# Designing a minibinder for a Streptomyces acyl carrier protein

How can a small protein grip a surface where short, greasy side chains sit among long, charged ones? Burying the former is favorable, but burying the latter without a partner is costly. That is the problem posed by this largely helical site on an acyl carrier protein from Streptomyces, approached here with an 88-residue minibinder. Nothing was tested at the bench: all structures and effects on binding are a model's predictions.

Target sequence: ATAGRVLWTVRDLLGRPGTGPADNFTDAGGTSIIAARLLAAVEAETGVRLRAPELLRSPDLRTFAALVEQRRTPRPEGA

Starting binder: GPFFYFLAIVYDYMEQAPELLDFLKKLLKDHPQIFEDIKKIILNDNLTRVEKLEKIDKLMMKNLGDDKKEQARFDKAMKEFDAKMQAQ

Folding the sequences together gives this model.
Amino acid sequence: ATAGRVLWTVRDLLGRPGTGPADNFTDAGGTSIIAARLLAAVEAETGVRLRAPELLRSPDLRTFAALVEQRRTPRPEGA
Amino acid sequence: GPFFYFLAIVYDYMEQAPELLDFLKKLLKDHPQIFEDIKKIILNDNLTRVEKLEKIDKLMMKNLGDDKKEQARFDKAMKEFDAKMQAQ
Repeated sequence: ATAGRVLWTVRDLLGRPGTGPADNFTDAGGTSIIAARLLAAVEAETGVRLRAPELLRSPDLRTFAALVEQRRTPRPEGA
Repeated sequence: GPFFYFLAIVYDYMEQAPELLDFLKKLLKDHPQIFEDIKKIILNDNLTRVEKLEKIDKLMMKNLGDDKKEQARFDKAMKEFDAKMQAQ
């Protein structure tokens, strides 16, 4: 779901198919420009707008994907 | 990379252009042509937010890519700006 889509997008933006959920964004080659592209793609797909420091401070992509999922529009039973 | 946090935080605040530009004018007081070029980019309604950041990255690399002291100063100053804006 969210984690798989985040990983797919990061692999595509970095050109690195081996990037996994335990990888740190910056260690995997993520720059501020790639961060901006990732954040724009996440917003387009999910409606969630996150700040660049929130991505950059995430220790790995799994944590970032969990943050995206946490910020999606709440449903009444999901409050 | 050079200007890592500078660019990340510029991206965050592009939609708050008056506050961002006011801060950047002070930060870049010794680089007035760089400030004016950044202002033109940020205010260009024909560019997406990502396109604006890409142009700012190229501008900063061209003019200050070899200046490690300024790179560190800019990153520190932008972290402080971000902290101030988040506390409001």

Each round is compared with the working design, the best so far, which is initially the starting binder. Substitutions are always in the binder.

## Round 1

Q: Glu54, in helix 4, rests against target Ile33 and forms a salt bridge with target Arg37. Asp82, in helix 5, pairs with target Arg51. What do Glu54→His and Asp82→Ser do?

A: They are predicted to weaken binding greatly and are dropped. The model cannot place the binder reliably. Both substitutions remove a negative charge facing an arginine, a plausible cause, though their shares cannot be separated.

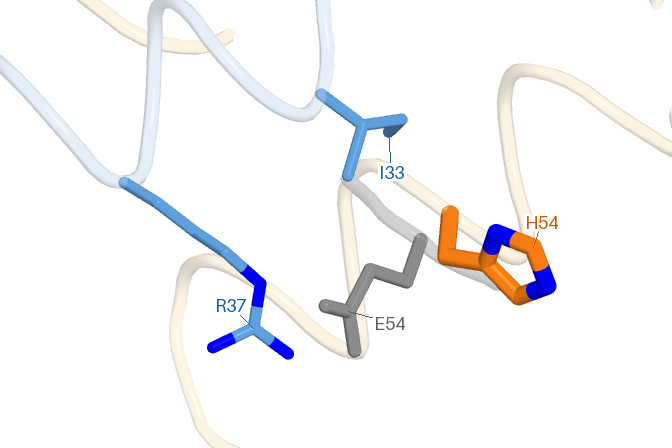
Glu54→His beside target Ile33 and Arg37, with the old side chain gray, the new one orange and target residues blue. Only one of the repeated predictions is pictured each time, with dashes for its possible hydrogen bonds; the text follows the consensus of the predictions, so the two can differ.

## Round 2

Q: In helix 4, Val50 lies against target Ala36, and Leu53 against target Ile33. What follows from Val50→Ala with Leu53→Thr?

A: The modelled interaction gets much weaker, and no dependable arrangement of the complex emerges. Both side chains shrink and threonine adds polarity, probably leaving this nonpolar surface poorly covered.

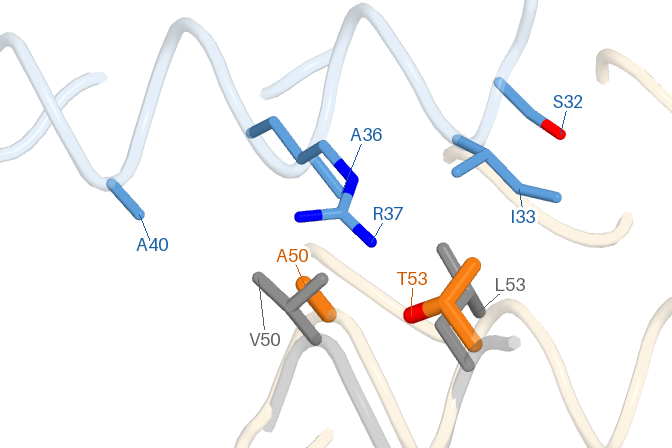
Val50→Ala and Leu53→Thr with target Ser32, Ile33, Ala36, Arg37 and Ala40.

## Round 3

Q: Tyr13, in helix 1, only grazes target Arg51, while Gln86, in helix 5, leans on it. How do Tyr13→Trp and Gln86→Gly fare?

A: The pair is predicted to diminish binding and is set aside. Tryptophan gains no better hold, and glycine hardly reaches Arg51. The lost packing may be responsible, as may glycine's tendency to loosen a helix.

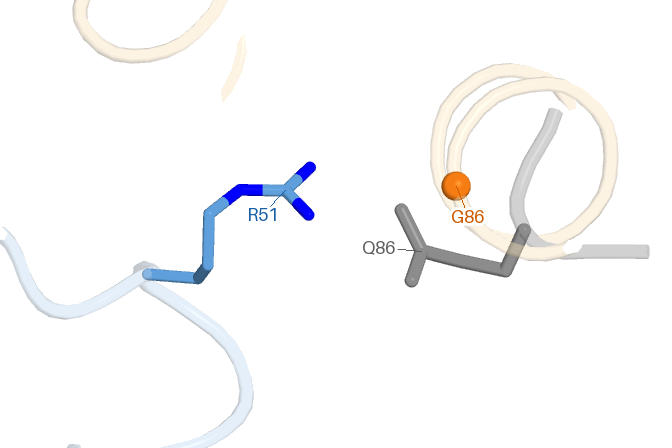
Gln86→Gly near target Arg51.

## Round 4

Q: In helix 1, Phe4 sits against target Thr31 and Leu56, with a backbone hydrogen bond to target Ser32. Asp12 packs and forms a salt bridge with target Arg51, and hydrogen-bonds to the backbone of target Ala52. What about Phe4→Ala with Asp12→Glu?

A: Binding is predicted to weaken sharply, and the binder's position becomes uncertain. Alanine lacks the ring's packing surface. Glutamate keeps the charge, but may be too long to satisfy both the arginine and the backbone.

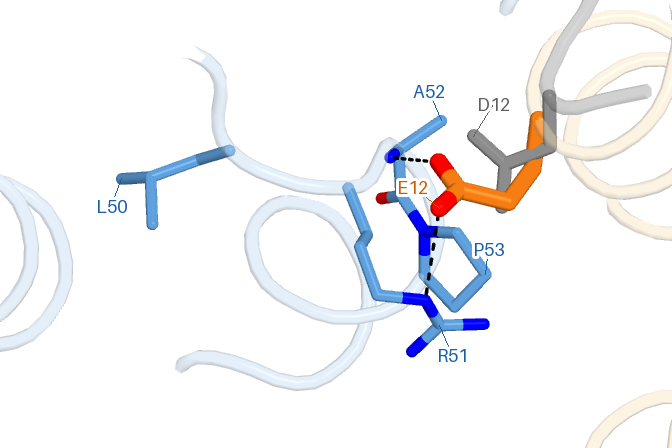
Asp12→Glu with target Leu50, Arg51, Ala52 and Pro53.

## Round 5

Q: The binder's Arg49, in helix 4, lies near the target's own Arg49, a like charge. Binder Val50 touches target Ala36. What happens with Arg49→Lys and Val50→Ile?

A: These conservative substitutions are predicted to diminish binding greatly. No trustworthy complex results, so contacts cannot explain the loss. Lysine retains the positive charge and isoleucine might crowd the site, but neither is established as the cause.

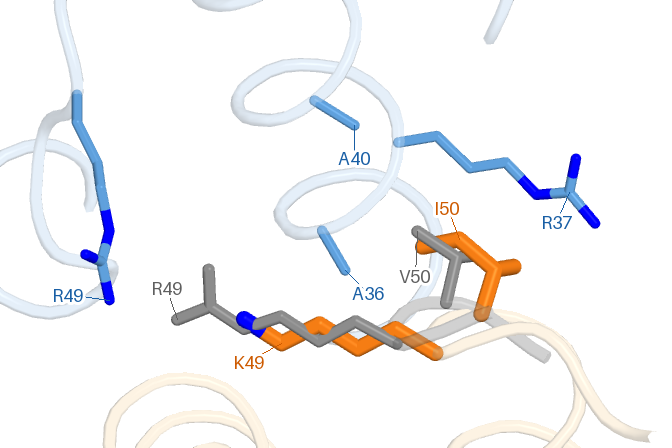
Arg49→Lys and Val50→Ile with target Ala36, Arg37, Ala40 and Arg49.

## Round 6

Q: Binder Arg49 faces target Arg49, and binder Glu54 contacts target Ile33 and Arg37. What is the effect of Arg49→Gln with Glu54→Arg?

A: The modelled interaction gets far weaker, with no settled placement. Glutamine removes one meeting of positive charges, but arginine at 54 would create another in place of a salt bridge, which may outweigh any relief.

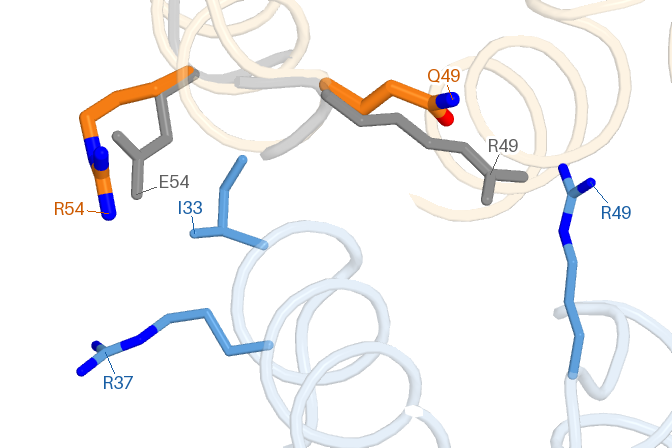
Arg49→Gln and Glu54→Arg with target Ile33, Arg37 and Arg49.

## Round 7

Q: Phe4 covers target Thr31 and Leu56, and Glu54 pairs with target Arg37. How does the binder respond to Phe4→His and Glu54→His?

A: A large weakening of binding is predicted, and the model is unsure where the binder sits. Histidine is more polar than phenylalanine and lacks glutamate's negative charge, so it may serve poorly in both places. The starting binder remains the working design.

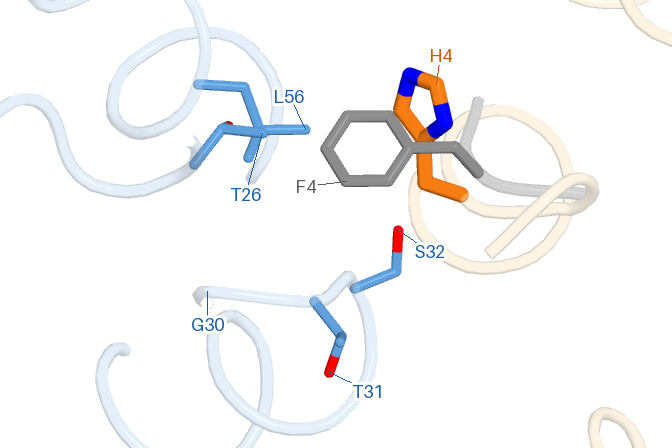
Phe4→His, with the variant laid onto the earlier design's pose, near target Thr26, Gly30, Thr31, Ser32 and Leu56.

## Round 8

Q: Tyr11, in helix 1, lies across target Ala36 and Leu39. Asp57, in helix 4, touches target Ile33. What do Tyr11→Phe and Asp57→Glu bring?

A: They are predicted to strengthen binding, and both enter the working design. Each new residue keeps its predecessor's partners, so the contacts do not explain the gain. Shedding a hydroxyl may suit the nonpolar patch, while glutamate offers more aliphatic surface and favors helices more than aspartate does.

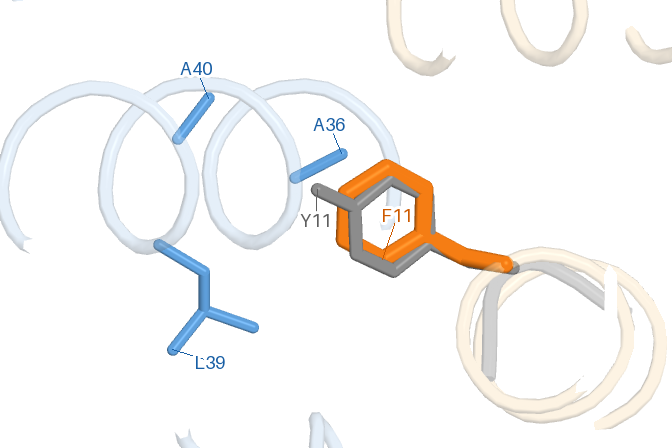
Tyr11→Phe beside target Ala36, Leu39 and Ala40.

## Round 9

Q: Ala8, in helix 1, only brushes target Ser32, Ala52 and Leu56. Glu15, in a loop, forms a salt bridge with target Arg49. What comes of Ala8→Leu with Glu15→Asp?

A: The combination is predicted to boost binding, and both substitutions are carried forward. Leu8 nestles against the residues alanine scarcely reached, and Asp15 keeps the salt bridge. Binder Phe4 trades its hydrogen bond to target Ser32 for packing, binder Tyr5 meets target Leu56, and binder Arg49 pairs with target Glu43. Filling a gap at position 8 is a likely contributor, although Asp15 may share the credit.

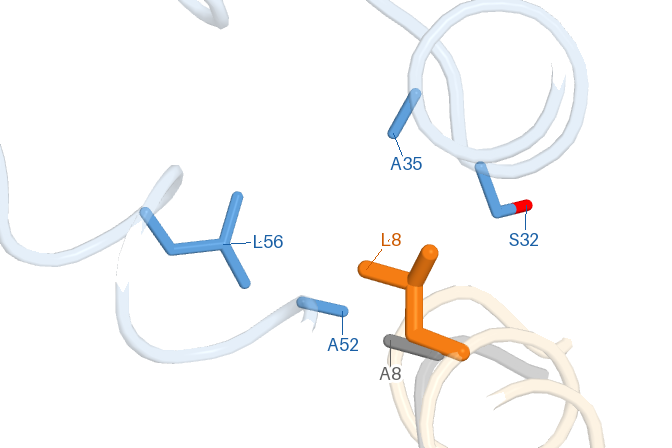
Ala8→Leu among target Ser32, Ala35, Ala52 and Leu56.

## Round 10

Q: Phe11 rests on target Ala36 and Leu39, and Glu54 contacts target Ile33 and Arg37. Where do Phe11→Pro and Glu54→Lys lead?

A: The modelled interaction gets much weaker. Proline gives up the ring's contacts and merely skims target Arg49. Lysine still touches Ile33 but puts a positive charge near Arg37. Binder Phe4 and Leu7 stop packing against target Ser32, though Phe4 regains its hydrogen bond there, and binder Asp12 loses its bond to target Ala52. Proline probably distorts helix 1, adding to the charge mismatch.

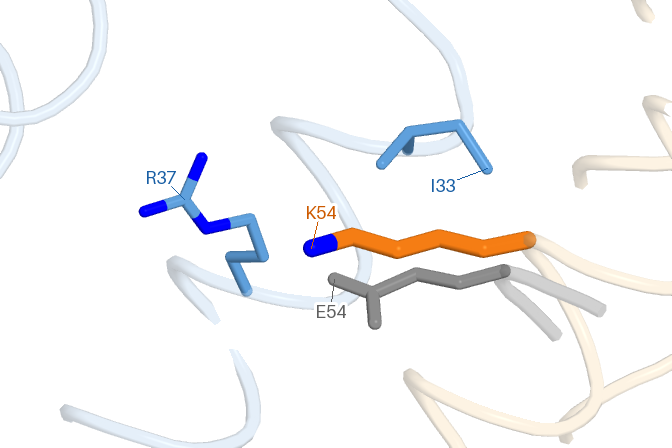
Glu54→Lys beside target Ile33 and Arg37.

## Round 11

Q: Asp12 engages the charge of target Arg51 and the backbone of target Ala52, while Glu57 touches target Ile33. What results from Asp12→Asn and Glu57→His?

A: They are predicted to diminish binding severely. Asn12 still lies against Arg51, but the salt bridge and backbone hydrogen bond are gone. His57 keeps the Ile33 contact, and binder Tyr13 gains a hydrogen bond to Arg51. The losses suggest that position 12 needs aspartate's charge as well as its shape, though His57 may also contribute.

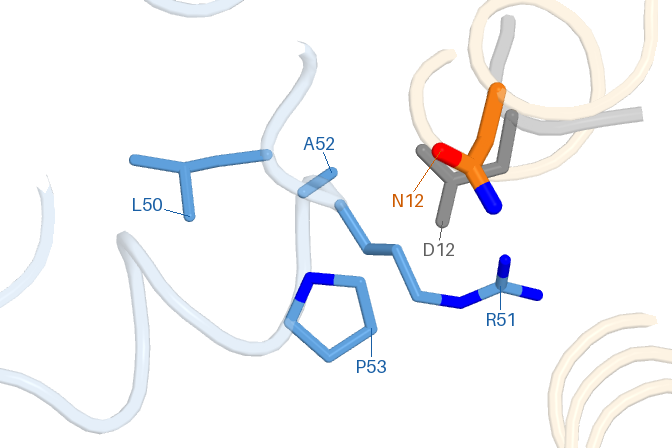
Asp12→Asn with target Leu50, Arg51, Ala52 and Pro53.

## Round 12

Q: Asp15 pairs with target Arg49. Binder Arg49 lies against that same arginine and forms a salt bridge with target Glu43. What do Asp15→Gly and Arg49→Lys do?

A: Binding is predicted to weaken greatly. Neither new residue holds a lasting contact with the target. Glycine has no charge to offer, and lysine lacks arginine's reach and flat guanidinium group, so the pair seems to dismantle a small network of charges.

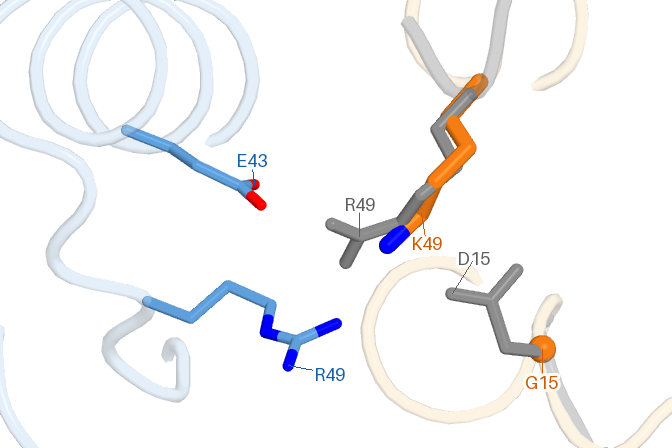
Asp15→Gly and Arg49→Lys near target Glu43 and Arg49.

## Round 13

Q: Leu8 fits against target Ser32, Ala52 and Leu56, and Leu53 against target Ile33. How do Leu8→Glu and Leu53→Ile perform?

A: The modelled interaction gets far weaker. Glu8 retains only Ala52, Ile53 stays on Ile33, and binder Phe4 recovers its hydrogen bond to target Ser32. Placing a charge in a mostly nonpolar hollow is the likelier problem, although isoleucine's branching could also matter.

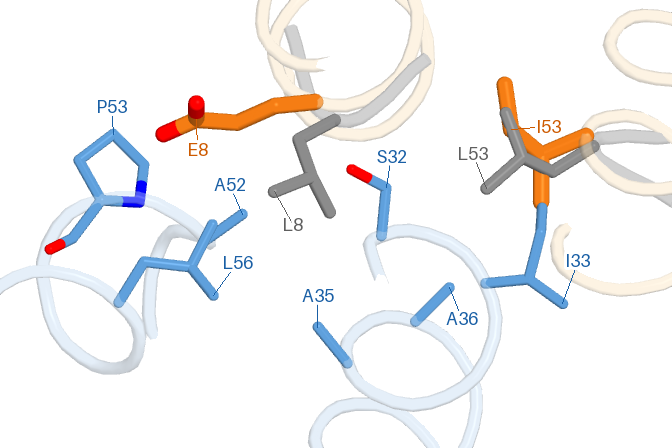
Leu8→Glu and Leu53→Ile with target Ser32, Ile33, Ala35, Ala36, Ala52, Pro53 and Leu56.

## Round 14

Q: Leu8 contacts target Ser32, Ala52 and Leu56, and Glu54 contacts target Ile33 and Arg37. What follows from Leu8→Ala with Glu54→His?

A: This pairing is predicted to diminish binding by a wide margin. Ala8 hardly reaches leucine's partners, while His54 loses the salt bridge and only grazes Ile33. Binder Phe4 again hydrogen-bonds to target Ser32, which apparently cannot offset the lost packing and charge pairing.

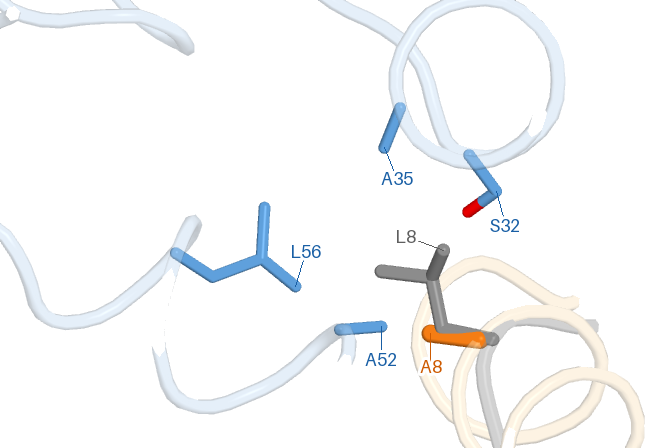
Leu8→Ala among target Ser32, Ala35, Ala52 and Leu56.

## Round 15

Q: Phe4 lies against target Thr31, Ser32 and Leu56, with Leu8 alongside on target Ser32, Ala52 and Leu56. What about Phe4→Arg and Leu8→Phe?

A: The modelled interaction gets weaker. Arg4 exchanges the ring's packing for a hydrogen bond to target Thr26. Phe8 keeps leucine's partners and adds target Ala35. The hollow thus appears to admit a ring, which points, without proof, to position 4 as the source of the loss.

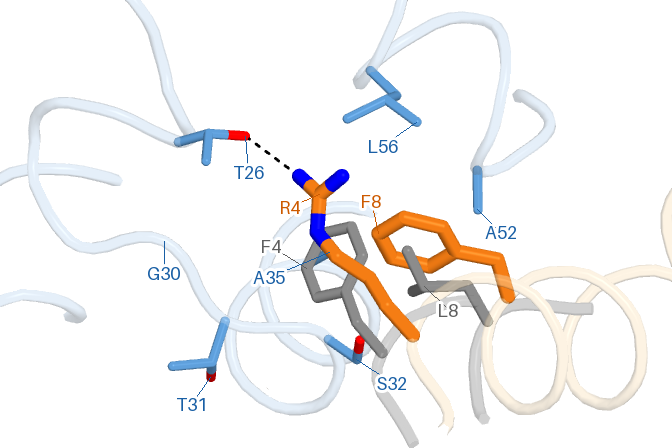
Phe4→Arg and Leu8→Phe with target Thr26, Gly30, Thr31, Ser32, Ala35, Ala52 and Leu56.

## Round 16

Q: Leu7, in helix 1, touches target Ser32, and Asp82 pairs with target Arg51. What is the effect of Leu7→Phe with Asp82→Ala?

A: They are predicted to weaken binding greatly. Phe7 makes only glancing contact with Ser32, and Ala82 has no stable partner. Binder Asp12 loses its salt bridge to Arg51 while gaining a backbone hydrogen bond to it. Binder Tyr5 leaves target Leu56, and binder Glu54 leaves target Ile33. The ring may shift the binder, or Asp82 may be needed to hold Arg51 in place.

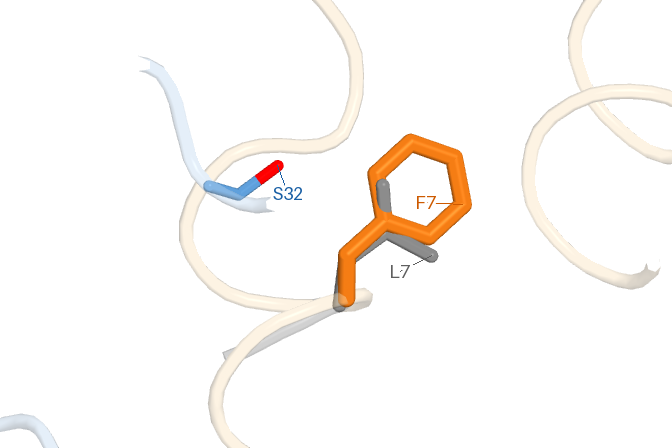
Leu7→Phe beside target Ser32.

## The resulting design

The best design is the working design from round 9, carrying Ala8→Leu, Tyr11→Phe, Glu15→Asp and Asp57→Glu. Its modelled interaction is much stronger than the starting binder's, and its interface is predicted with confidence.

Final binder: GPFFYFLLIVFDYMDQAPELLDFLKKLLKDHPQIFEDIKKIILNDNLTRVEKLEKIEKLMMKNLGDDKKEQARFDKAMKEFDAKMQAQ

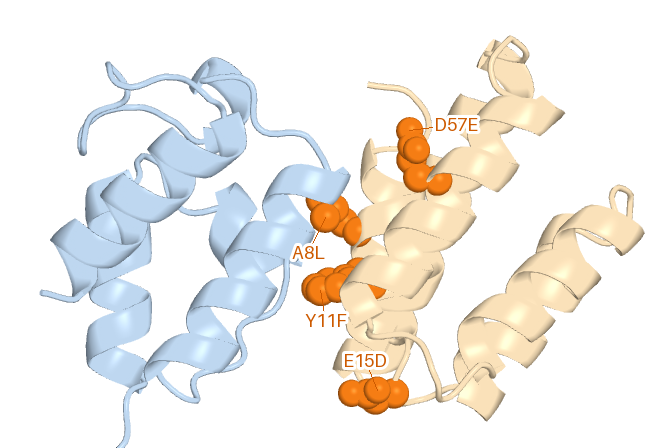
The whole final complex, with the target pale blue, the binder pale orange and side chains that differ from the start as orange spheres.

## What this target wants

The predictions favor a nonpolar core ringed by matched charges, though substitutions came in pairs, so each position's role is inferred. On binder helix 1, they favor phenylalanine at 4 and leucine at 8 over the target's Ser32 and Leu56, supported by Tyr5 and Leu7, and phenylalanine at 11 over target Ala36 and Leu39. On helix 4, Leu53, Glu54 and Glu57 cover target Ile33, while Val50 rests against target Arg37.

Around this core, the target's arginines call for acidic partners: binder Asp12 and Asp82 for Arg51, Asp15 for Arg49, and Glu54 for Arg37. Position 12 appears to need aspartate's short reach, which also lets it bond to the backbone of target Ala52. Binder Gln86 adds packing on target Arg51, and binder Arg49 supplies a positive partner for target Glu43.

The predictions disfavor shrinking the core side chains or making them polar, placing proline within helix 1, removing the acids that face arginines, and putting a positive charge opposite target Arg37. Even similar residues, such as lysine for binder Arg49, should not be assumed interchangeable.